The starting design was a 91-residue helical minibinder that lay with its second and third helices against the strands of a bacterial DUF4926 domain-containing protein. The structures and the direction of every binding change described here were computed, and none was confirmed by measurement.

Target sequence: MKLLDVVALLEDLPELGLYRGQVGTIVEQYEPTVFEVEFSDNTGQAYALETLREEQLMVLHHYPLEPNKIAS

Starting binder: MSFEEILELVRRFAEKKKDDPHLAIPIRGLANAVLEIIENRAAGGSYEEYEELVARVKRMIAIIRIKMVNRGVDTSDIDYISREFNALVGN

Here is the predicted structure of the unmutated complex.
Amino acid sequence: MKLLDVVALLEDLPELGLYRGQVGTIVEQYEPTVFEVEFSDNTGQAYALETLREEQLMVLHHYPLEPNKIAS
Amino acid sequence: MSFEEILELVRRFAEKKKDDPHLAIPIRGLANAVLEIIENRAAGGSYEEYEELVARVKRMIAIIRIKMVNRGVDTSDIDYISREFNALVGN
């Protein structure tokens, strides 16, 4: 998990107005497992900026990292 | 102001905000990033490494300020730190 990874929140954080499944981008790393995440809507507008731990997040592969082909 | 004096400002700021973990953790990260500059200078590290550490501190200051604004928190402490840091590194 690294800077600019796209991540999903794995748990509800209602005190922050954030809920499981919301999507953000890692914009800073403070410690090996502690990150700043900028949450954006589907128009790209940021609506939250929160410090979260690695275990609260799942890396999403929003775009293909390598071309996929039909396996033979 | 020296990097050591700026580190002291950041540590006092961290103490003021210790009861809000959403600010306390980023401010502690900022303190650690300033300390990395101090250690780089003492060890004779490269100018390229120094510039990278400076850029990281500037990014952390910007993030912390945004978080304070979003939470309705007075930004005077981070603004003062930002001004003194920029003056020291030549903006």
């Amino acid at each position: 998990m690294k800077l600019l990874d796209v991540v999903a929140l794995l748990e509800d954080l209602p005190e922050l107005g954030l809920y499981r499944g919301q999507v953000g981008t890692i914009v800073e790393q403070y410690e090996p497992t502690v990150f700043e995440v900028e949450f954006s809507d589907n128009t790209g507008q940021a609506y939250a900026l929160e410090t979260l731990r690695e275990e609260q997040l799942m890396v999403l592969h929003h775009y293909p990292l390598e071309p996929n082909k039909i396996a033979s | 102001m020296s990097f050591e004096e700026i580190l002291e400002l950041v540590r006092r700021f961290a103490e003021k905000k210790k009861d809000d973990p959403h600010l306390a953790i980023p401010i502690r990260g900022l303190a650690n990033a300033v300390l990395e500059i101090i250690e780089n200078r003492a060890a004779g590290g490269s100018y390229e490494e120094y510039e990278e550490l400076v850029a990281r501190v500037k990014r952390m200051i910007a993030i912390i300020r945004i978080k304070m604004v979003n939470r309705g928190v007075d930004t005077s402490d981070i603004d003062y730190i930002s001004r003194e840091f920029n003056a020291l590194v030549g903006n």

From the binder's second helix, I25 rested on target T51, P26 on target Y30, and R28 formed a salt bridge with target E31. On the third helix, R56 and R59 both paired with target E28, while M60, I63 and I66 lay across target E28, Y30, E36 and L49. Binder K67 reached target E36 and L49. Each new design was made from the best one so far, the working design, and compared with it.

The predicted effect of I66E/K67Y on target engagement was a large reduction, and no reliable bound structure emerged. Binder I66 had packed against target L49. K67 had done the same, while also hydrogen bonding to that residue's backbone and forming a salt bridge with target E36. Removing a positive charge and adding a negative one probably suited this acidic surface poorly, though either substitution could have been responsible.

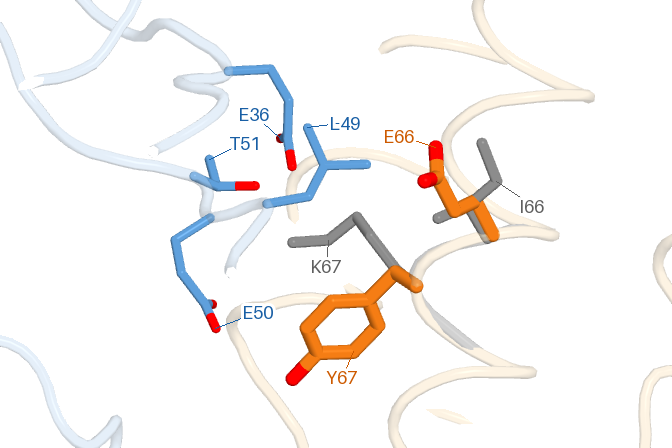
I66E/K67Y laid onto the earlier pose near target E36, L49, E50 and T51, with old side chains gray, new ones orange and target residues blue. Dashes in these pictures mark polar contacts in a single prediction; the text goes by what most predictions agree on, which may be fewer bonds.

The L53Q/R59K change was predicted to help binding, and it became the working design. Binder position 53 made no lasting contact as leucine or glutamine. At 59, lysine kept arginine's salt bridge to target E28, packed against that residue and added a hydrogen bond to the backbone of target V27. The slimmer lysine may have fitted better, but its effect was not separated from that of L53Q.

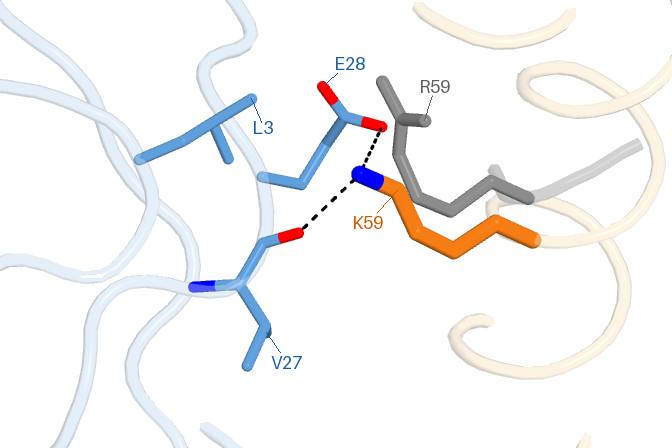
R59K beside target L3, V27 and E28.

R56N appeared in the predictions to impair binding. The binder's arginine had lain against target E28, paired with its charge and hydrogen bonded to the backbone of target Q29. Asparagine only grazed E28, presumably because it is too short and has no charge to offer.

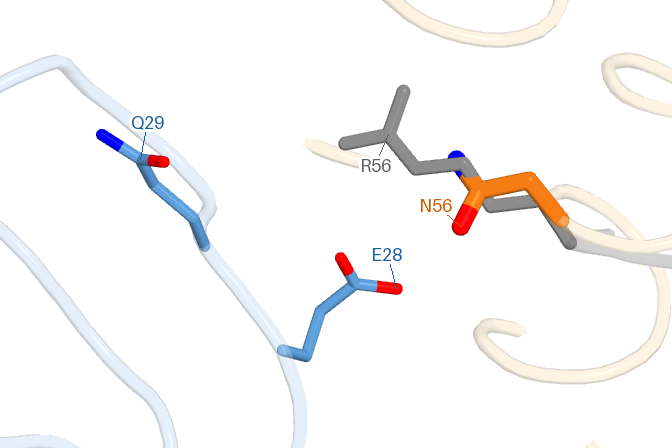
R56N with target E28 and Q29.

Against the target, I63F was a computed step back from the working design. The binder's isoleucine had sat on target E28 and E36. Phenylalanine kept E28 and reached target V27 and L49, but it left E36, and binder K59 stopped packing on E28. The ring may have been too bulky to share the space with its neighbour.

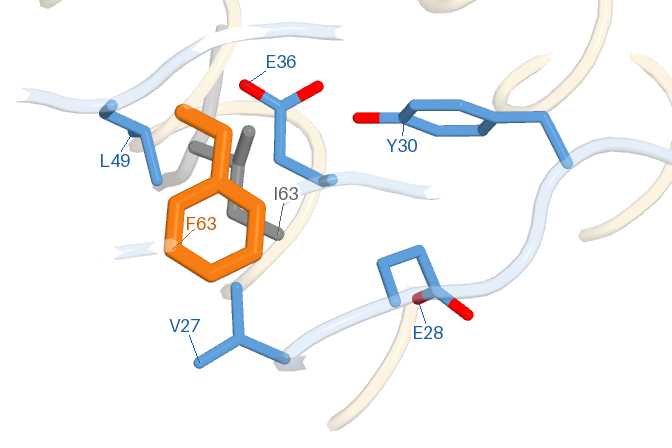
I63F among target V27, E28, Y30, E36 and L49.

For M60E/K67Q, the model indicated greatly impaired binding, with no dependable placement on the target. Binder M60 had covered target E28 and Y30, so a glutamate there would put like charges together. Glutamine at 67 meanwhile gave up the charge that paired with target E36. Both were plausible causes.

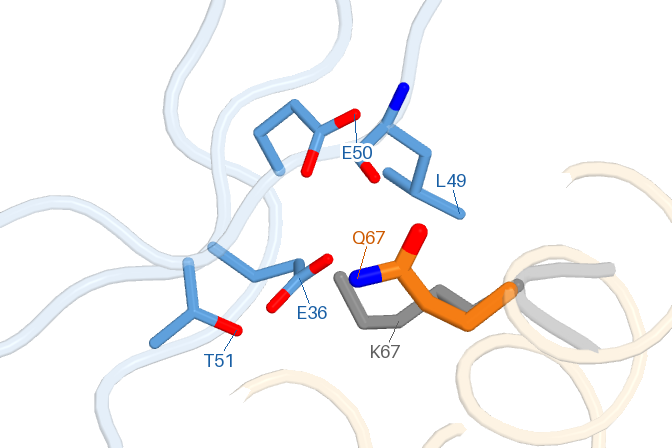
K67Q, from M60E/K67Q, laid onto the earlier pose by target E36, L49, E50 and T51.

The binder bearing K67Q alone was expected to stick far worse than the working design, and again it had no convincing pose. This substitution was therefore enough for the collapse, leaving the cost of M60E unknown. Lysine had packed on target E36 and L49, bridged to E36, and hydrogen bonded to target T51 and the L49 backbone. Glutamine can donate hydrogen bonds too, which suggests that lysine's charge and reach were what mattered.

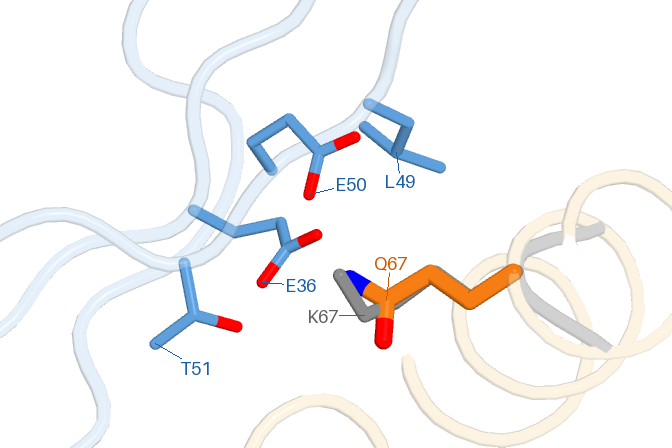
K67Q alone, superimposed on the earlier pose near target E36, L49, E50 and T51.

With P26F, predicted engagement fell steeply, and the complex could not be modelled with confidence. The binder's proline had nestled against target Y30. A phenylalanine might seem a natural partner for a tyrosine, but there may have been no room for it, or proline's rigid backbone may have helped shape this part of the second helix.

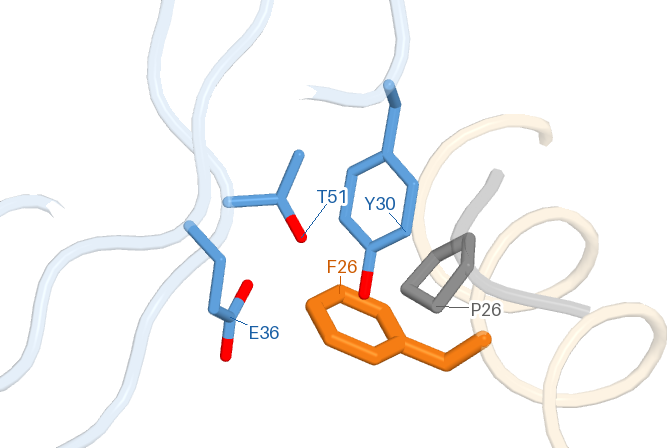
P26F near target Y30, E36 and T51.

The I63M change hurt modelled binding. The binder's methionine retained isoleucine's contacts with target E28 and E36 and added target V27 and L49. Yet, just as with phenylalanine, binder K59 lost its packing on E28. Touching more of the target was no guarantee of a better fit, and the compact, branched isoleucine probably left its neighbour more room.

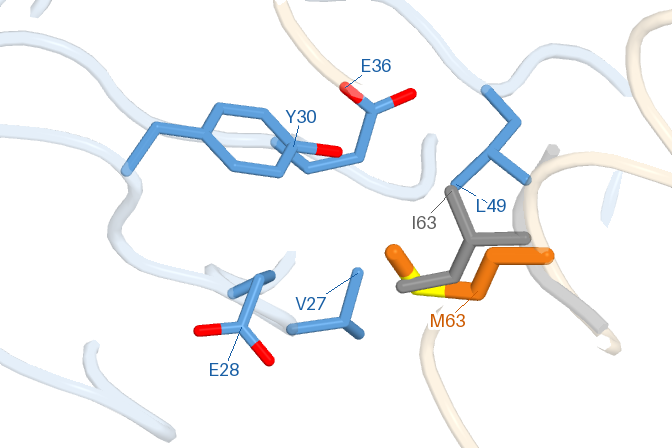
I63M among target V27, E28, Y30, E36 and L49.

R71Y appeared to improve predicted binding and was carried into the working design. Near the end of the binder's third helix, a salt bridge to target E50 gave way to a hydrogen bond with the same residue. Elsewhere, binder I25 gained packing on target V34, while binder H22 lost its packing on target L16. The binder may have settled a little differently, although these contacts did not clearly explain the gain.

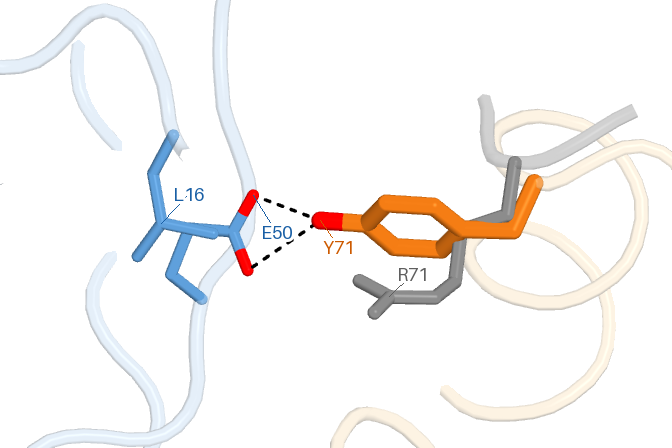
R71Y with target L16 and E50.

I63F/I64V/T75V came out as a predicted regression. Binder positions 64 and 75 had no stable contact before or after. I63 by now touched target E28, E36 and L49, and phenylalanine again traded E36 for target V27. The result echoed I63F alone, so the ring was the likeliest cause, and the accompanying valines did not rescue it.

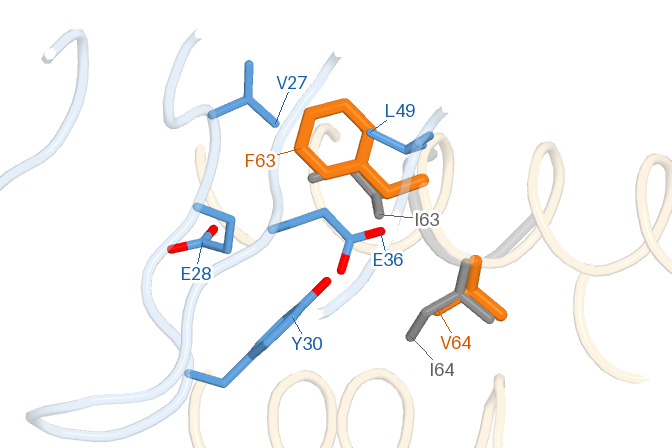
I63F and I64V, shown with target V27, E28, Y30, E36 and L49.

The model's verdict on K67L was severely weakened binding, without a trustworthy bound arrangement. In the working design, binder K67 formed salt bridges with both target E36 and E50, besides packing on E36 and L49 and bonding to the L49 backbone. Leucine could imitate the greasy stem of lysine but not its charged tip. Together with K67Q, this suggested that neither a polar nor a hydrophobic stand-in was enough.

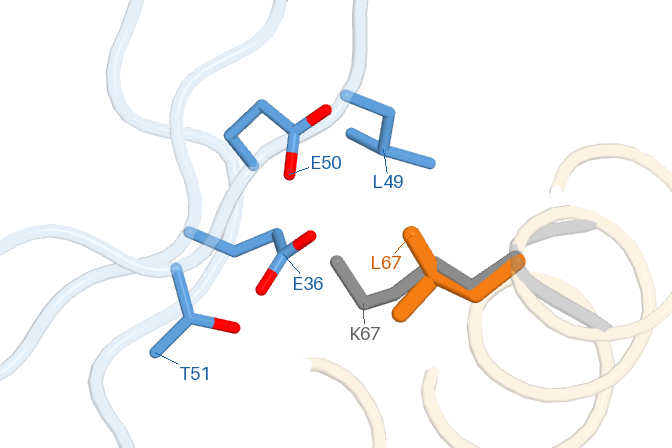
K67L placed on the earlier pose beside target E36, L49, E50 and T51.

A binder carrying I25R/M60I/K67Y was predicted to hold the target far less well, and it found no credible pose. Binder I25 had packed on target Y30, V34 and T51, a largely nonpolar patch unlikely to welcome arginine. M60I put a shorter, branched side chain over target E28 and Y30. Losing K67 had already proved very costly, however, so little could be concluded about the other two substitutions.

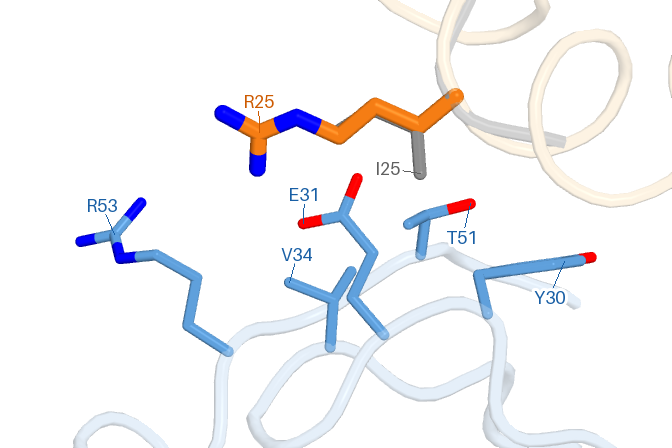
I25R overlaid on the earlier pose near target Y30, E31, V34, T51 and R53.

Computed engagement dropped sharply with P26M/R28I/K59N, leaving the binder's position uncertain. Binder R28 had been only brushing target E31, but P26 had packed on target Y30, and K59 had held target E28 and the V27 backbone. As with P26F, a larger side chain replaced the proline, and asparagine at 59 also removed a salt bridge. The blame could not be divided among them.

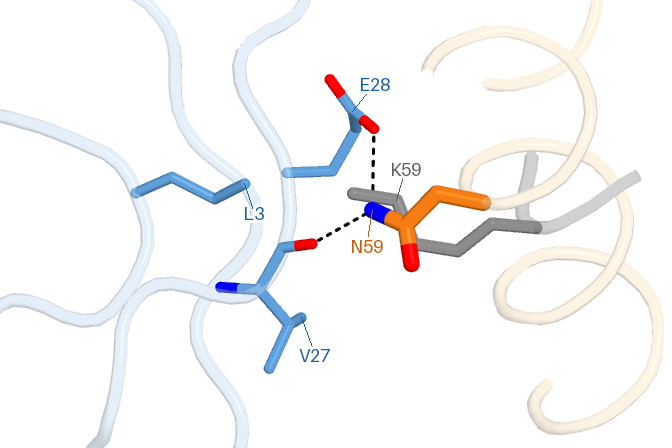
K59N beside target L3, V27 and E28.

The I66T/Y71K change was predicted to hurt binding. At binder position 66, threonine packed on target L49 as isoleucine had. At 71, lysine lost tyrosine's hydrogen bond to target E50 and made no persistent contact of its own. That loss seemed the more likely explanation, and a positive charge near a glutamate did not automatically yield a salt bridge.

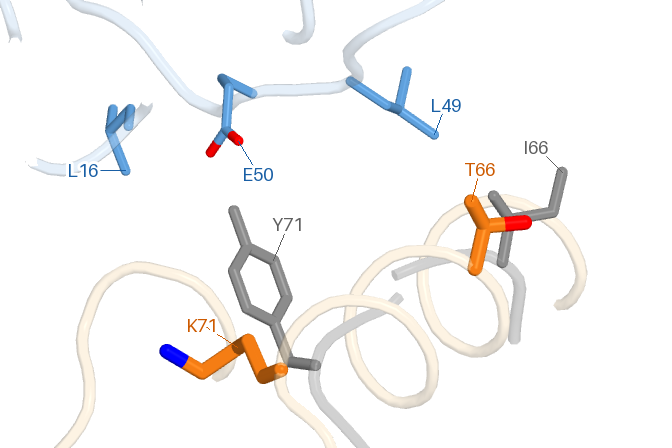
I66T and Y71K with target L16, L49 and E50.

K59E/M60E/Y71F appeared to damage predicted binding badly, and no well-defined complex resulted. Binder K59 and M60 had both lain against target E28, so the new glutamates would be expected to repel it. Phenylalanine at 71 also lacked the hydroxyl available for bonding to target E50. Charge repulsion was a reasonable reading, though no substitution was isolated here.

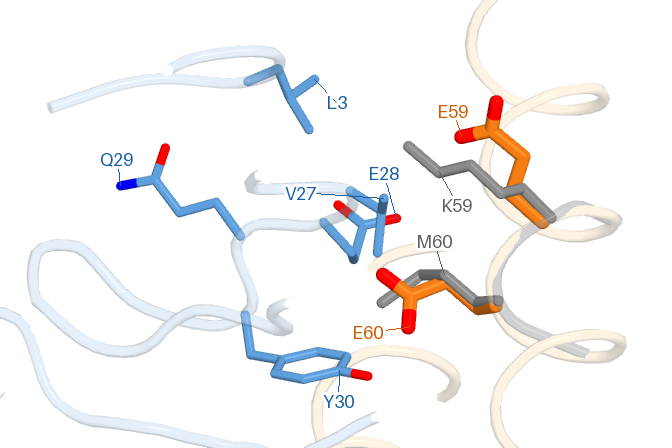
K59E and M60E laid onto the earlier pose by target L3, V27, E28, Q29 and Y30.

H22Y/I66T/T75V was a computed improvement on the working design, and all three substitutions were kept. In a binder loop, H22 had only skimmed target L16, E50 and T51, whereas the larger tyrosine packed against L16. Binder T66 stayed on target L49, V75 remained without a regular partner, and Y71 gained packing on target E50. The added aromatic packing may account for the gain, but H22Y was never tried alone.

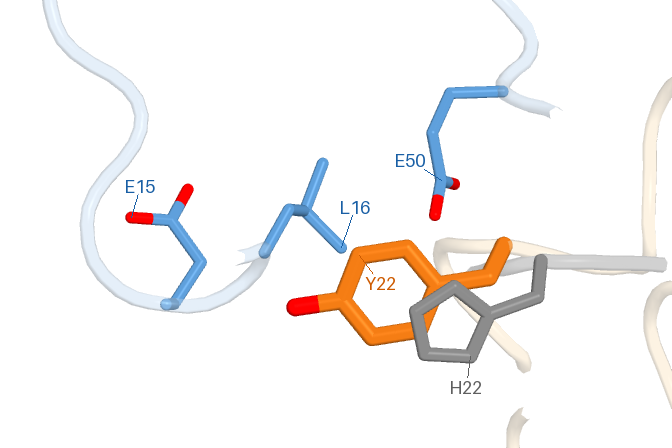
H22Y near target E15, L16 and E50.

That design, H22Y/L53Q/R59K/I66T/R71Y/T75V, was the best overall. It was predicted to bind far better than the start, with a confidently modelled interface.

Final binder: MSFEEILELVRRFAEKKKDDPYLAIPIRGLANAVLEIIENRAAGGSYEEYEEQVARVKKMIAIIRTKMVNYGVDVSDIDYISREFNALVGN

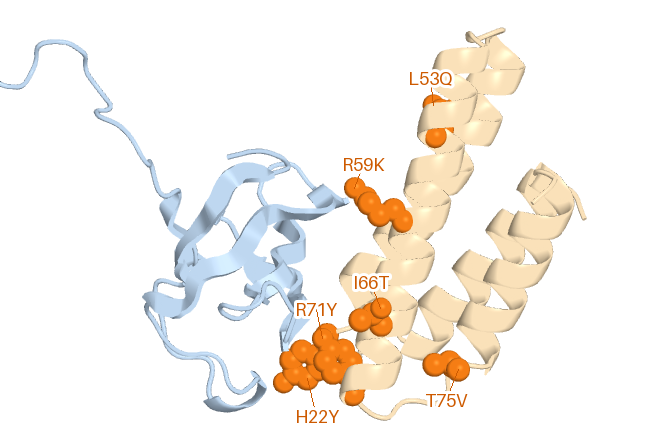
The whole final complex, with the target pale blue, the binder pale orange and side chains that differ from the start as orange spheres.

For this target, the predictions favor long, positively charged side chains facing its glutamates. The clearest case is binder K67, which meets target E36, E50 and the L49 backbone, and every design that replaced it lost its pose. Target E28 is well served by arginine at binder position 56 and lysine at 59. Short or neutral replacements at these positions fared poorly, as did every design that added a glutamate to the third helix, although those always carried other substitutions.

Around the charges, the predictions favor close-fitting packing: proline at binder position 26 against target Y30, and isoleucine at 63 rather than phenylalanine or methionine. Binder I25 and M60 supply further nonpolar contact, though neither was tested alone, and position 66 can take isoleucine or threonine against target L49. At the edge, tyrosine is preferred to arginine at binder position 71 beside target E50 and, more tentatively, to histidine at 22 against target L16. The things to avoid are losing K67, presenting negative charge to the acidic strands, and adding bulk at 26 or 63.